# A nanobody against a HIT domain-containing protein

A phenylalanine sits on one of the helices of the target, a HIT domain-containing protein from Pseudomonadota, and offers its aromatic ring to a binder. A nanobody directed at this site was altered one substitution at a time, and each mutant was compared with the current lead, the best design up to that point. All structures and binding effects described here were predicted by a model, and none should be taken as a laboratory result.

Target sequence: MEQFELDKRLDADTFSVAKLGLCELRLMNDKRWPWLILVPRRAKLAEIHDMTPLDQTMLTFEAAIVSQALKKATNCLKINTGALGNIVRQLHIHVIARNEGDAGWPGPVWGHGTRETYDDADAHDLIEKIRAAL

Starting nanobody: QVQLQESGGGLVQPGGSLRLSCAASGSTIGGNPAGWYRQAPGKQREPVAISLTVTRTLYAEPVKGRFTISRDNAQNKVYLQMNSLKPEDTAVYYCWLLRVKEIKISWGQGTQVTVSS

Predicted complex (target, then binder):
């Protein structure tokens, strides 16, 4: 039986936020940016083109829903959306709240500086704000 | 308040057919993508079909050629015609509506489909 399993690095580095219709929604444990990850719950997905047109469509809807929720929860200036899978090969889509003067502005978050983990209470508060906006 | 109510589920033998119906209130189906998800026992929820417009539809591979999604915007309903049913189609089927102005999704409570001899 083929089953979806979240990549071990993703599981270790994130908090659970919600299960959407297709994607698992996670919060990166890096408090420098409000940083969400969508992971389609399908076995053996590496690339967007590995997905059926139906799943690609649902991914797009869910990314838009999550993008709006994150912007509402954080009042950020801009959302960055992208994918980078050189190390974690399981397909995952990043949705990241950005503001002028945040760490690494205006550059991408990937590879910038050293991760700063959340206190559990702060992560919980952000997750609840995001859930409320979904 | 938006409500979606599914009906038409039940027990059917392999090879049989069922037609699911989803009635929407509090929002219109016209102008909004709508569709069906299903969840089999012990499995993750998965998309089954999308109606983007009256004529634009997409299907999951296991149901292609057997299931047909349709909509009646005037009656504010979405349908799923399920033919050539197999035991692996056994699941709770959920109607959903993407309310594009709010960028939110509404779900129904689900209807059980059981395919068994």
């Amino acid at each position: 039986m083929e089953q979806f399993e979240l990549d071990k690095r993703l599981d270790a580095d994130t908090f659970s936020v919600a299960k959407l219709g297709l994607c698992e929604l996670r919060l990166m444990n890096d408090k420098r940016w409000p940083w969400l990850i969508l992971v389609p719950r399908r076995a053996k997905l590496a690339e967007i083109h590995d997905m059926t047109p139906l799943d690609q469509t649902m991914l797009t809807f869910e990314a838009a829903i999550v993008s709006q929720a994150l912007k509402k929860a954080t009042n950020c200036l801009k959302i960055n959306t992208g994918a980078l899978g050189n190390i974690v090969r399981q397909l995952h889509i990043h949705v990241i709240a950005r503001n002028e003067g945040d760490a690494g502005w205006p550059g991408p978050v990937w590879g910038h500086g050293t991760r700063e983990t959340y206190d559990d209470a702060d992560a919980h508060d952000l997750i609840e704000k995001i859930r409320a906006a979904l | 308040q938006v409500q979606l109510q599914e009906s038409g589920g039940g027990l059917v033998q392999p090879g049989g057919s069922l037609r699911l119906s989803c009635a929407a209130s509090g929002s219109t189906i016209g102008g909004n993508p709508a569709g069906w998800y299903r969840q089999a026992p012990g499995k993750q929820r998965e998309p089954v079909a999308i109606s983007l417009t009256v004529t634009r539809t997409l299907y999951a591979e296991p149901v292609k050629g057997r299931f047909t999604i349709s909509r009646d915007n005037a009656q504010n309903k979405v349908y799923l015609q399920m033919n050539s049913l197999k035991p692996e189609d056994t699941a709770v089927y959920y109607c959903w509506l993407l309310r594009v102005k709010e960028i939110k999704i509404s779900w129904g409570q689900g209807t059980q489909v059981t395919v068994s001899s």

Residues are numbered sequentially along each chain, not by an antibody scheme. In the starting complex, the phenylalanine, target F61, was surrounded by binder P33 from CDR1, L52 from CDR2, and W96 and L98 from CDR3. On one side of it, CDR2 and the framework covered target P53, L54, T57 and M58. On the other, CDR3 reached target A64, I65, Q68 and the last residue, L134.

## The patch around F61 and I65

The first mutant, P33F in CDR1, was less likely to bind than the starting design, by the model. The compact proline had rested against target F61, but with phenylalanine in its place the complex could not be modelled with confidence. Two aromatic rings can stack well if they have room, and this one may have been too bulky for the space. Proline was kept.

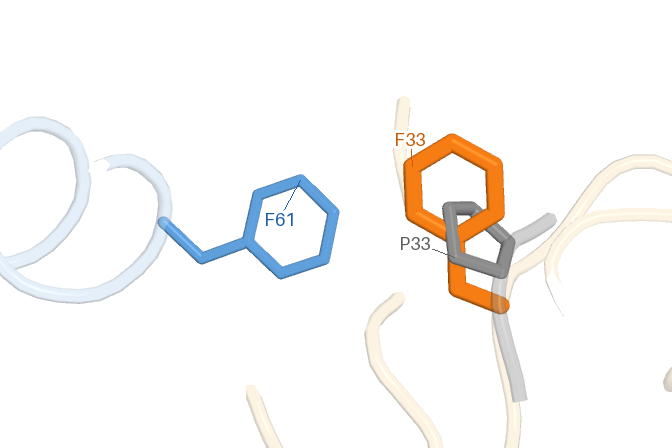
Binder substitution P33F beside target F61, with the old side chain in gray, the new one in orange and the target's residues in blue. In every panel, a dashed line is a polar contact in that particular model; some don't hold up in repeat predictions, and the text doesn't count them.

With I105M in CDR3, predicted affinity rose. Both isoleucine and methionine lay against target I65, so the position kept its hydrophobic partner. Methionine is unbranched and more flexible, which may have let it settle more comfortably there. Elsewhere, binder R45 gained a hydrogen bond to the backbone of target K19, and binder P47 met target L22. This mutant became the current lead.

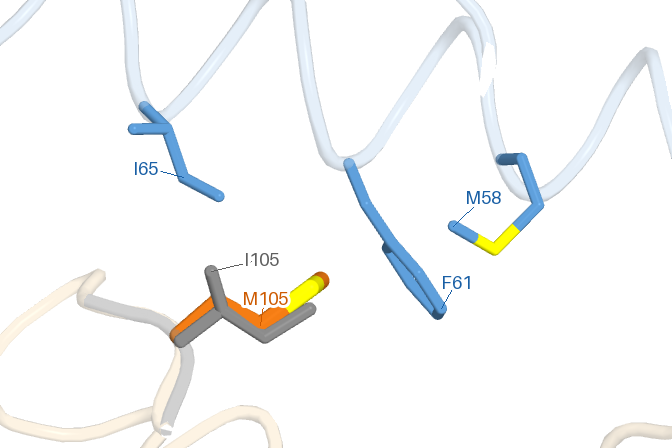
Binder substitution I105M with target M58, F61 and I65.

L98S, also in CDR3, lowered predicted affinity. Leucine had bridged target F61 and I65, whereas serine only grazed F61. Binder M105 picked up target M58 and the framework's polar contacts shifted, with binder E46 losing a salt bridge to target R42. The simplest inference is that a small polar side chain left a hydrophobic patch poorly covered. Leucine stayed.

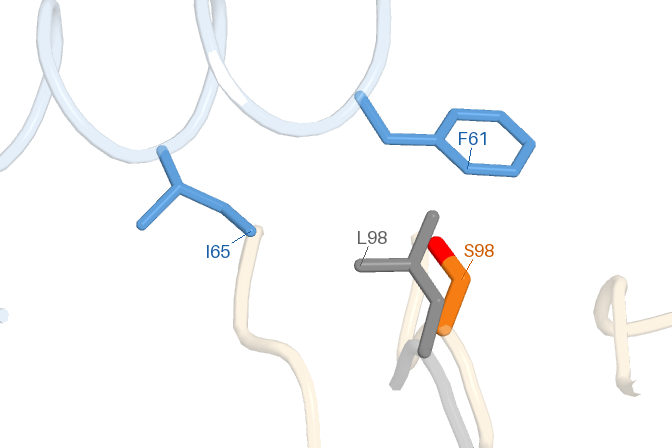
Binder substitution L98S with target F61 and I65.

## CDR3 near Q68 and the end of the target chain

Predicted affinity fell sharply with K104W. In the current lead, this binder lysine lay close to target K72, so removing one of the two positive charges might have seemed helpful. Yet the tryptophan mutant had no reliable placement on the target. A large, rigid ring may suit this edge of the site less well than a flexible, charged chain, and the substitution was dropped.

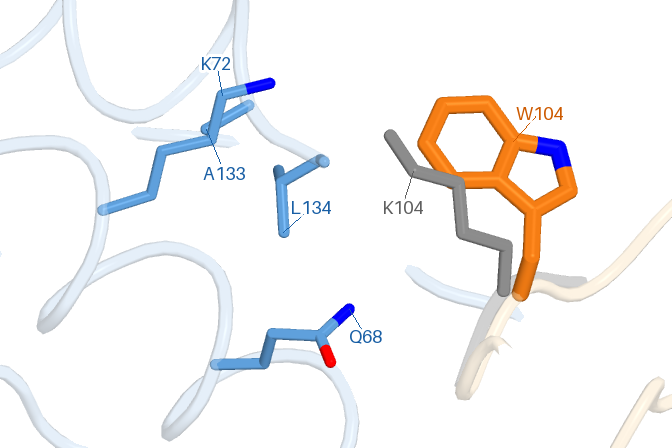
Binder substitution K104W with target Q68, K72, A133 and L134.

One residue away, I103S left predicted affinity about the same. Isoleucine had touched target A64, I65 and Q68 and made a backbone hydrogen bond to Q68. Serine kept only a packing contact with Q68, and the hydrogen bonds from binder E102 to Q68 and from binder R45 to target K19 also disappeared. The contacts do not explain why these losses cost so little. With no gain, the current lead retained I103.

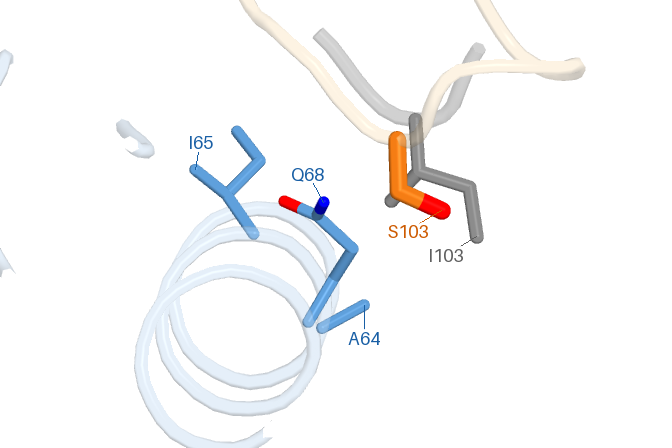
Binder substitution I103S with target A64, I65 and Q68.

## CDR2 over L54 and T57

The L52Q mutant was about as likely to bind as the current lead, by the model. Leucine had leaned on target F61, while glutamine merely brushed T57 and F61. A close approach between the positive charges of binder R45 and target R41 also went away. The leucine's contact with F61 therefore seemed to contribute little, though the substitution offered no advantage and was not adopted.

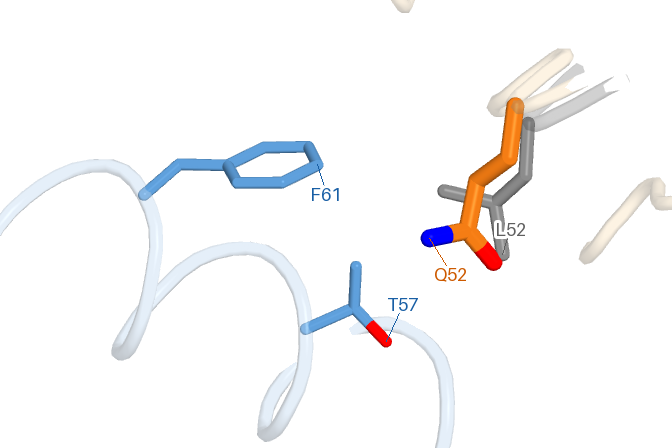
Binder substitution L52Q with target T57 and F61.

I50S raised predicted affinity. Isoleucine had covered target L54, T57 and M58, and serine hardly reached L54, so the position itself lost contact. Around it, however, binder L52 came to rest on target T57 and binder M105 on target M58. Binder R45 traded its hydrogen bond to target K19 for a backbone hydrogen bond to target R42 and moved away from R41, while the salt bridge from binder E46 to R42 was lost. A smaller side chain may have allowed the surrounding surfaces to seat better. The current lead now carried I50S and I105M.

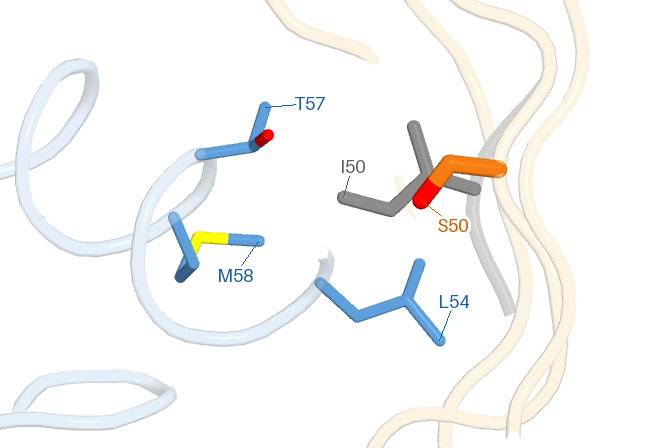
Binder substitution I50S with target L54, T57 and M58.

The model judged L58F much less likely to bind. Binder L58 had sat against target L54, a simple pairing of aliphatic side chains, and the phenylalanine mutant yielded no trustworthy complex. The ring was just as hydrophobic, so its greater width and rigidity are the more plausible problem. The leucine remained.

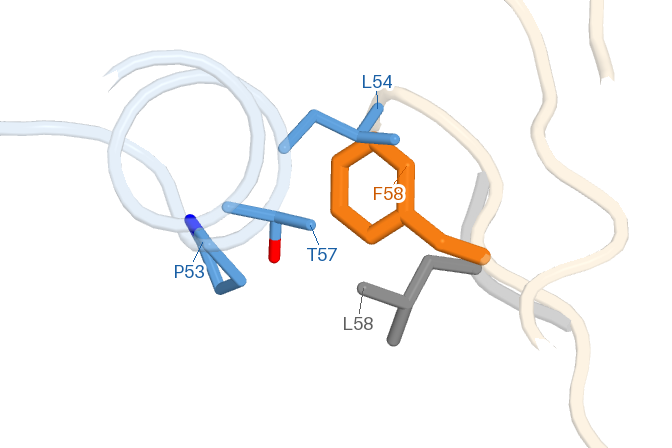
Binder substitution L58F, laid onto the earlier design's pose, with target P53, L54 and T57.

## CDR3 from M58 to L134

L98Y brought a large fall in predicted affinity. Where leucine had spanned target F61 and I65, tyrosine left the model unsure how the proteins would meet. The added bulk or the polar hydroxyl could have been responsible, and this mutant alone could not distinguish them. It was set aside.

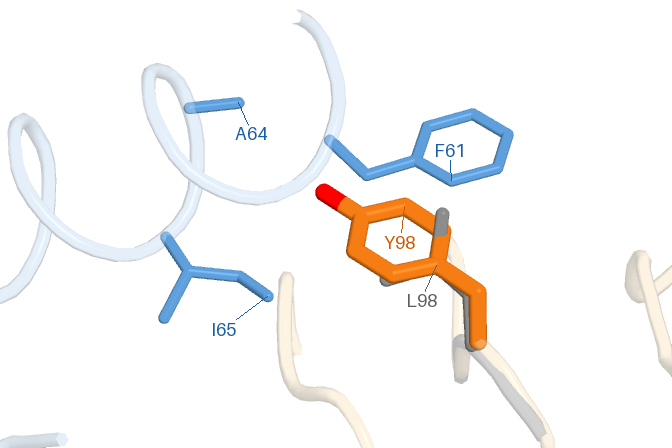
Binder substitution L98Y, laid onto the earlier design's pose, with target F61, A64 and I65.

For L98F, predicted affinity rose. Phenylalanine kept the leucine's partners, target F61 and I65, and offered them a broader nonpolar face. Binder K104 gained a hydrogen bond to the backbone of target L134, while binder L52 let go of F61. Since tyrosine differs from phenylalanine only by its hydroxyl, the pair suggests that a ring fitted here but a polar tip on that ring did not. L98F joined I50S and I105M in the current lead.

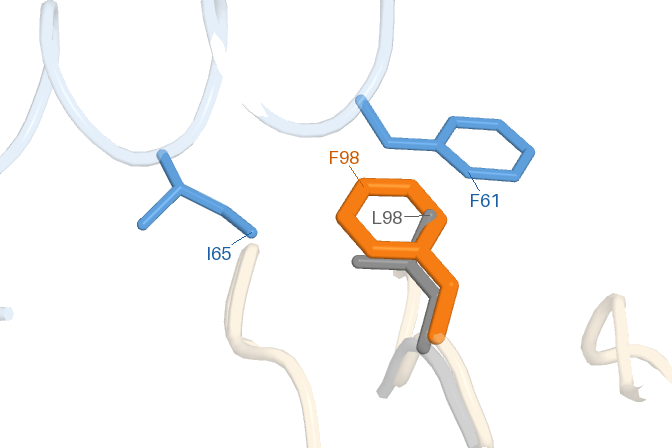
Binder substitution L98F with target F61 and I65.

K104N made binding less likely, by the model. By this stage the binder lysine lay along target L134 and hydrogen-bonded to the backbone of A133 and L134. The shorter asparagine lost those bonds and only skimmed I65 and L134. Binder L52 also left target T57, and new contacts from binder K43 to target M1 and binder W107 to target M58 did not compensate. Together with the tryptophan mutant, this suggests that lysine's long reach and charged tip suited the end of the target chain, and K104 was retained.

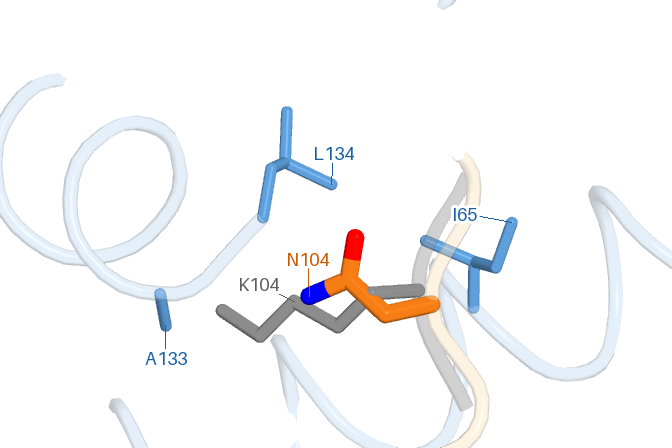
Binder substitution K104N with target I65, A133 and L134.

Predicted affinity dropped steeply with W96K. The tryptophan, at the base of CDR3, had lain across target M58 and F61, and no dependable binding arrangement emerged once it became lysine. The substitution probably removed an important flat packing surface while placing a charge against nonpolar side chains. The current lead kept W96.

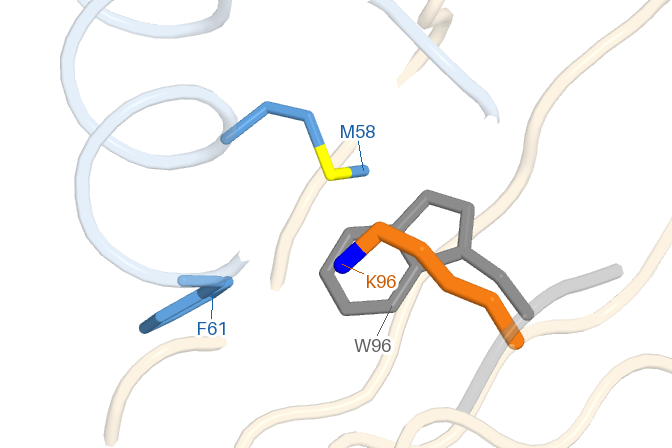
Binder substitution W96K with target M58 and F61.

## The helical face from L54 to I65

S50V in CDR2 lowered predicted affinity. Valine made fuller contact with target L54 than serine had. Binder Y37 also gained contacts with target G21 and L22, and the salt bridge from binder E46 to target R42 returned. However, the links that had arrived with serine were undone: binder L52 with target T57, binder M105 with target M58, and binder R45 with target R42. Both isoleucine and valine thus fared worse than serine, consistent with a branched hydrophobic side chain here hindering the fit of other residues. Serine stayed.

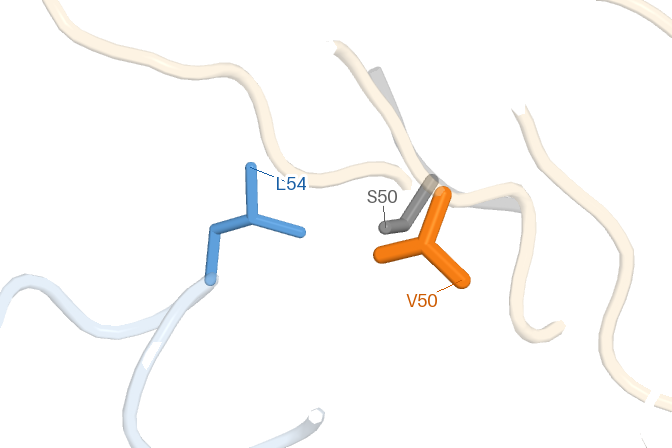
Binder substitution S50V with target L54.

The P33L mutant was less likely to bind, by the model. Leucine touched target F61 just as proline had, but binder L52 lost target T57 and binder L58 lost target P53. The larger CDR1 side chain may have nudged CDR2 away from the helix, in keeping with the crowding inferred for phenylalanine at this position. It was not carried forward.

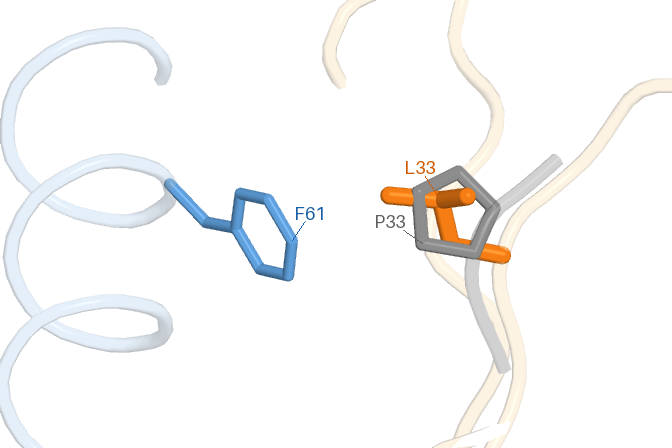
Binder substitution P33L with target F61.

With F98V, predicted affinity fell a long way. Valine still met target F61 but no longer reached I65, and a restored contact between binder L52 and F61 did not make up for it. Being hydrophobic was apparently insufficient without the length to span both target residues. Phenylalanine was kept.

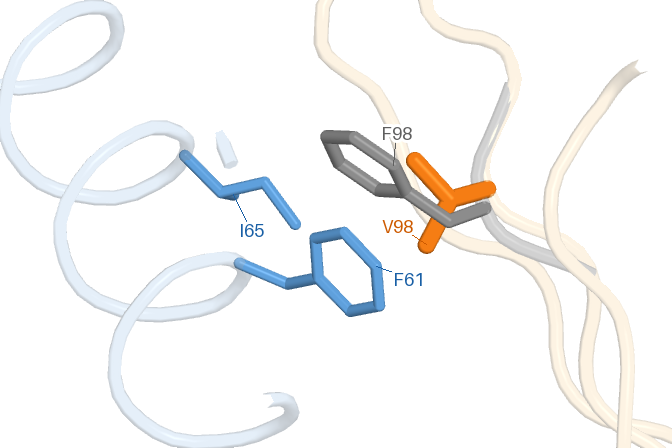
Binder substitution F98V with target F61 and I65.

F98Q likewise made binding far less likely in the model. Glutamine held on to target F61 but lost I65, and although binder I103 moved onto F61, binder P33 and W96 both lost touch with it. A polar amide seems to have disturbed the whole cluster around the target's ring. The current lead was unchanged.

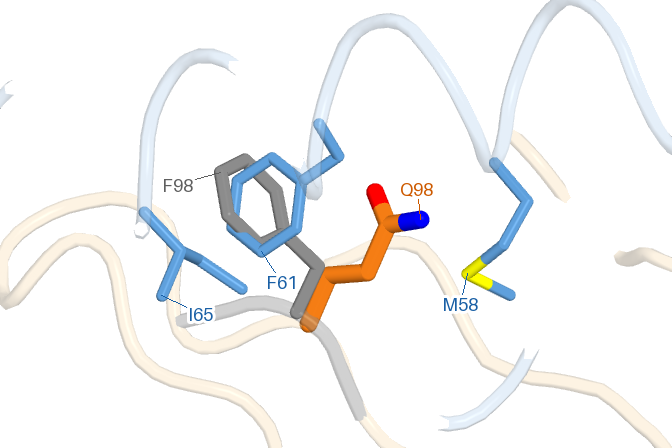
Binder substitution F98Q with target M58, F61 and I65.

P33S left predicted affinity essentially level. Serine sat against target F61 as proline had, with no other contacts changing. Set beside the leucine and phenylalanine mutants, this suggests that small size mattered more here than the proline ring itself. P33 was retained.

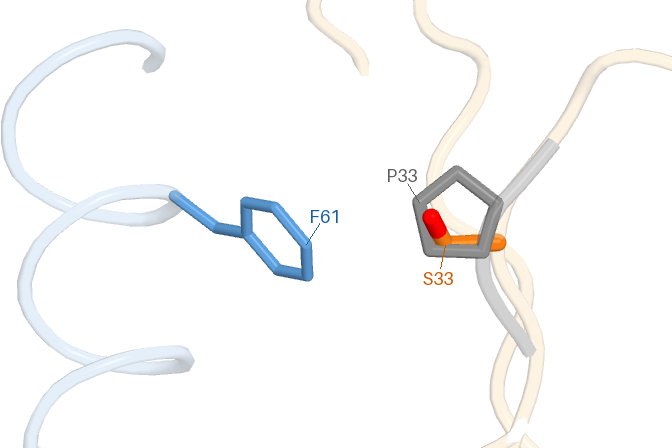
Binder substitution P33S with target F61.

## The interface as a whole

The best design carried I50S, L98F and I105M. Its predicted affinity was far higher than that of the starting nanobody, and its interface was modelled with confidence.

Final nanobody: QVQLQESGGGLVQPGGSLRLSCAASGSTIGGNPAGWYRQAPGKQREPVASSLTVTRTLYAEPVKGRFTISRDNAQNKVYLQMNSLKPEDTAVYYCWLFRVKEIKMSWGQGTQVTVSS

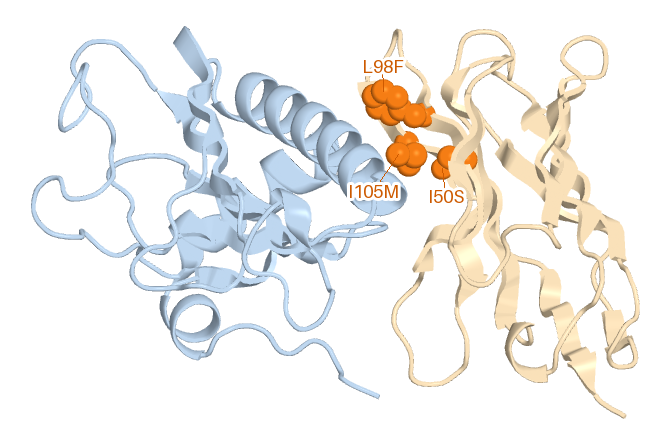
The whole final complex, with the target in pale blue, the binder in pale orange and the side chains that differ from the start as orange spheres.

The predictions favored a closely fitted nonpolar cover for target M58, F61 and I65, supplied by binder W96, F98 and M105. Position 96 preferred its tryptophan to a charge, and position 105 preferred flexible methionine to isoleucine. Position 98 was best served by a hydrophobic side chain long enough to reach both F61 and I65, with phenylalanine ahead of leucine. Short or polar residues there, including tyrosine, were disfavored.

Around that core, the model favored small side chains at binder positions 33 and 50, leucine at binder 58 against target P53 and L54, and lysine at 104 to reach the backbone of target A133 and L134. Binder positions 52 and 103 each tolerated a polar replacement without benefit. The predictions argued against large rings at binder 33, 58 and 104, and against branched hydrophobic residues at 50, where more direct contact came with weaker predicted binding.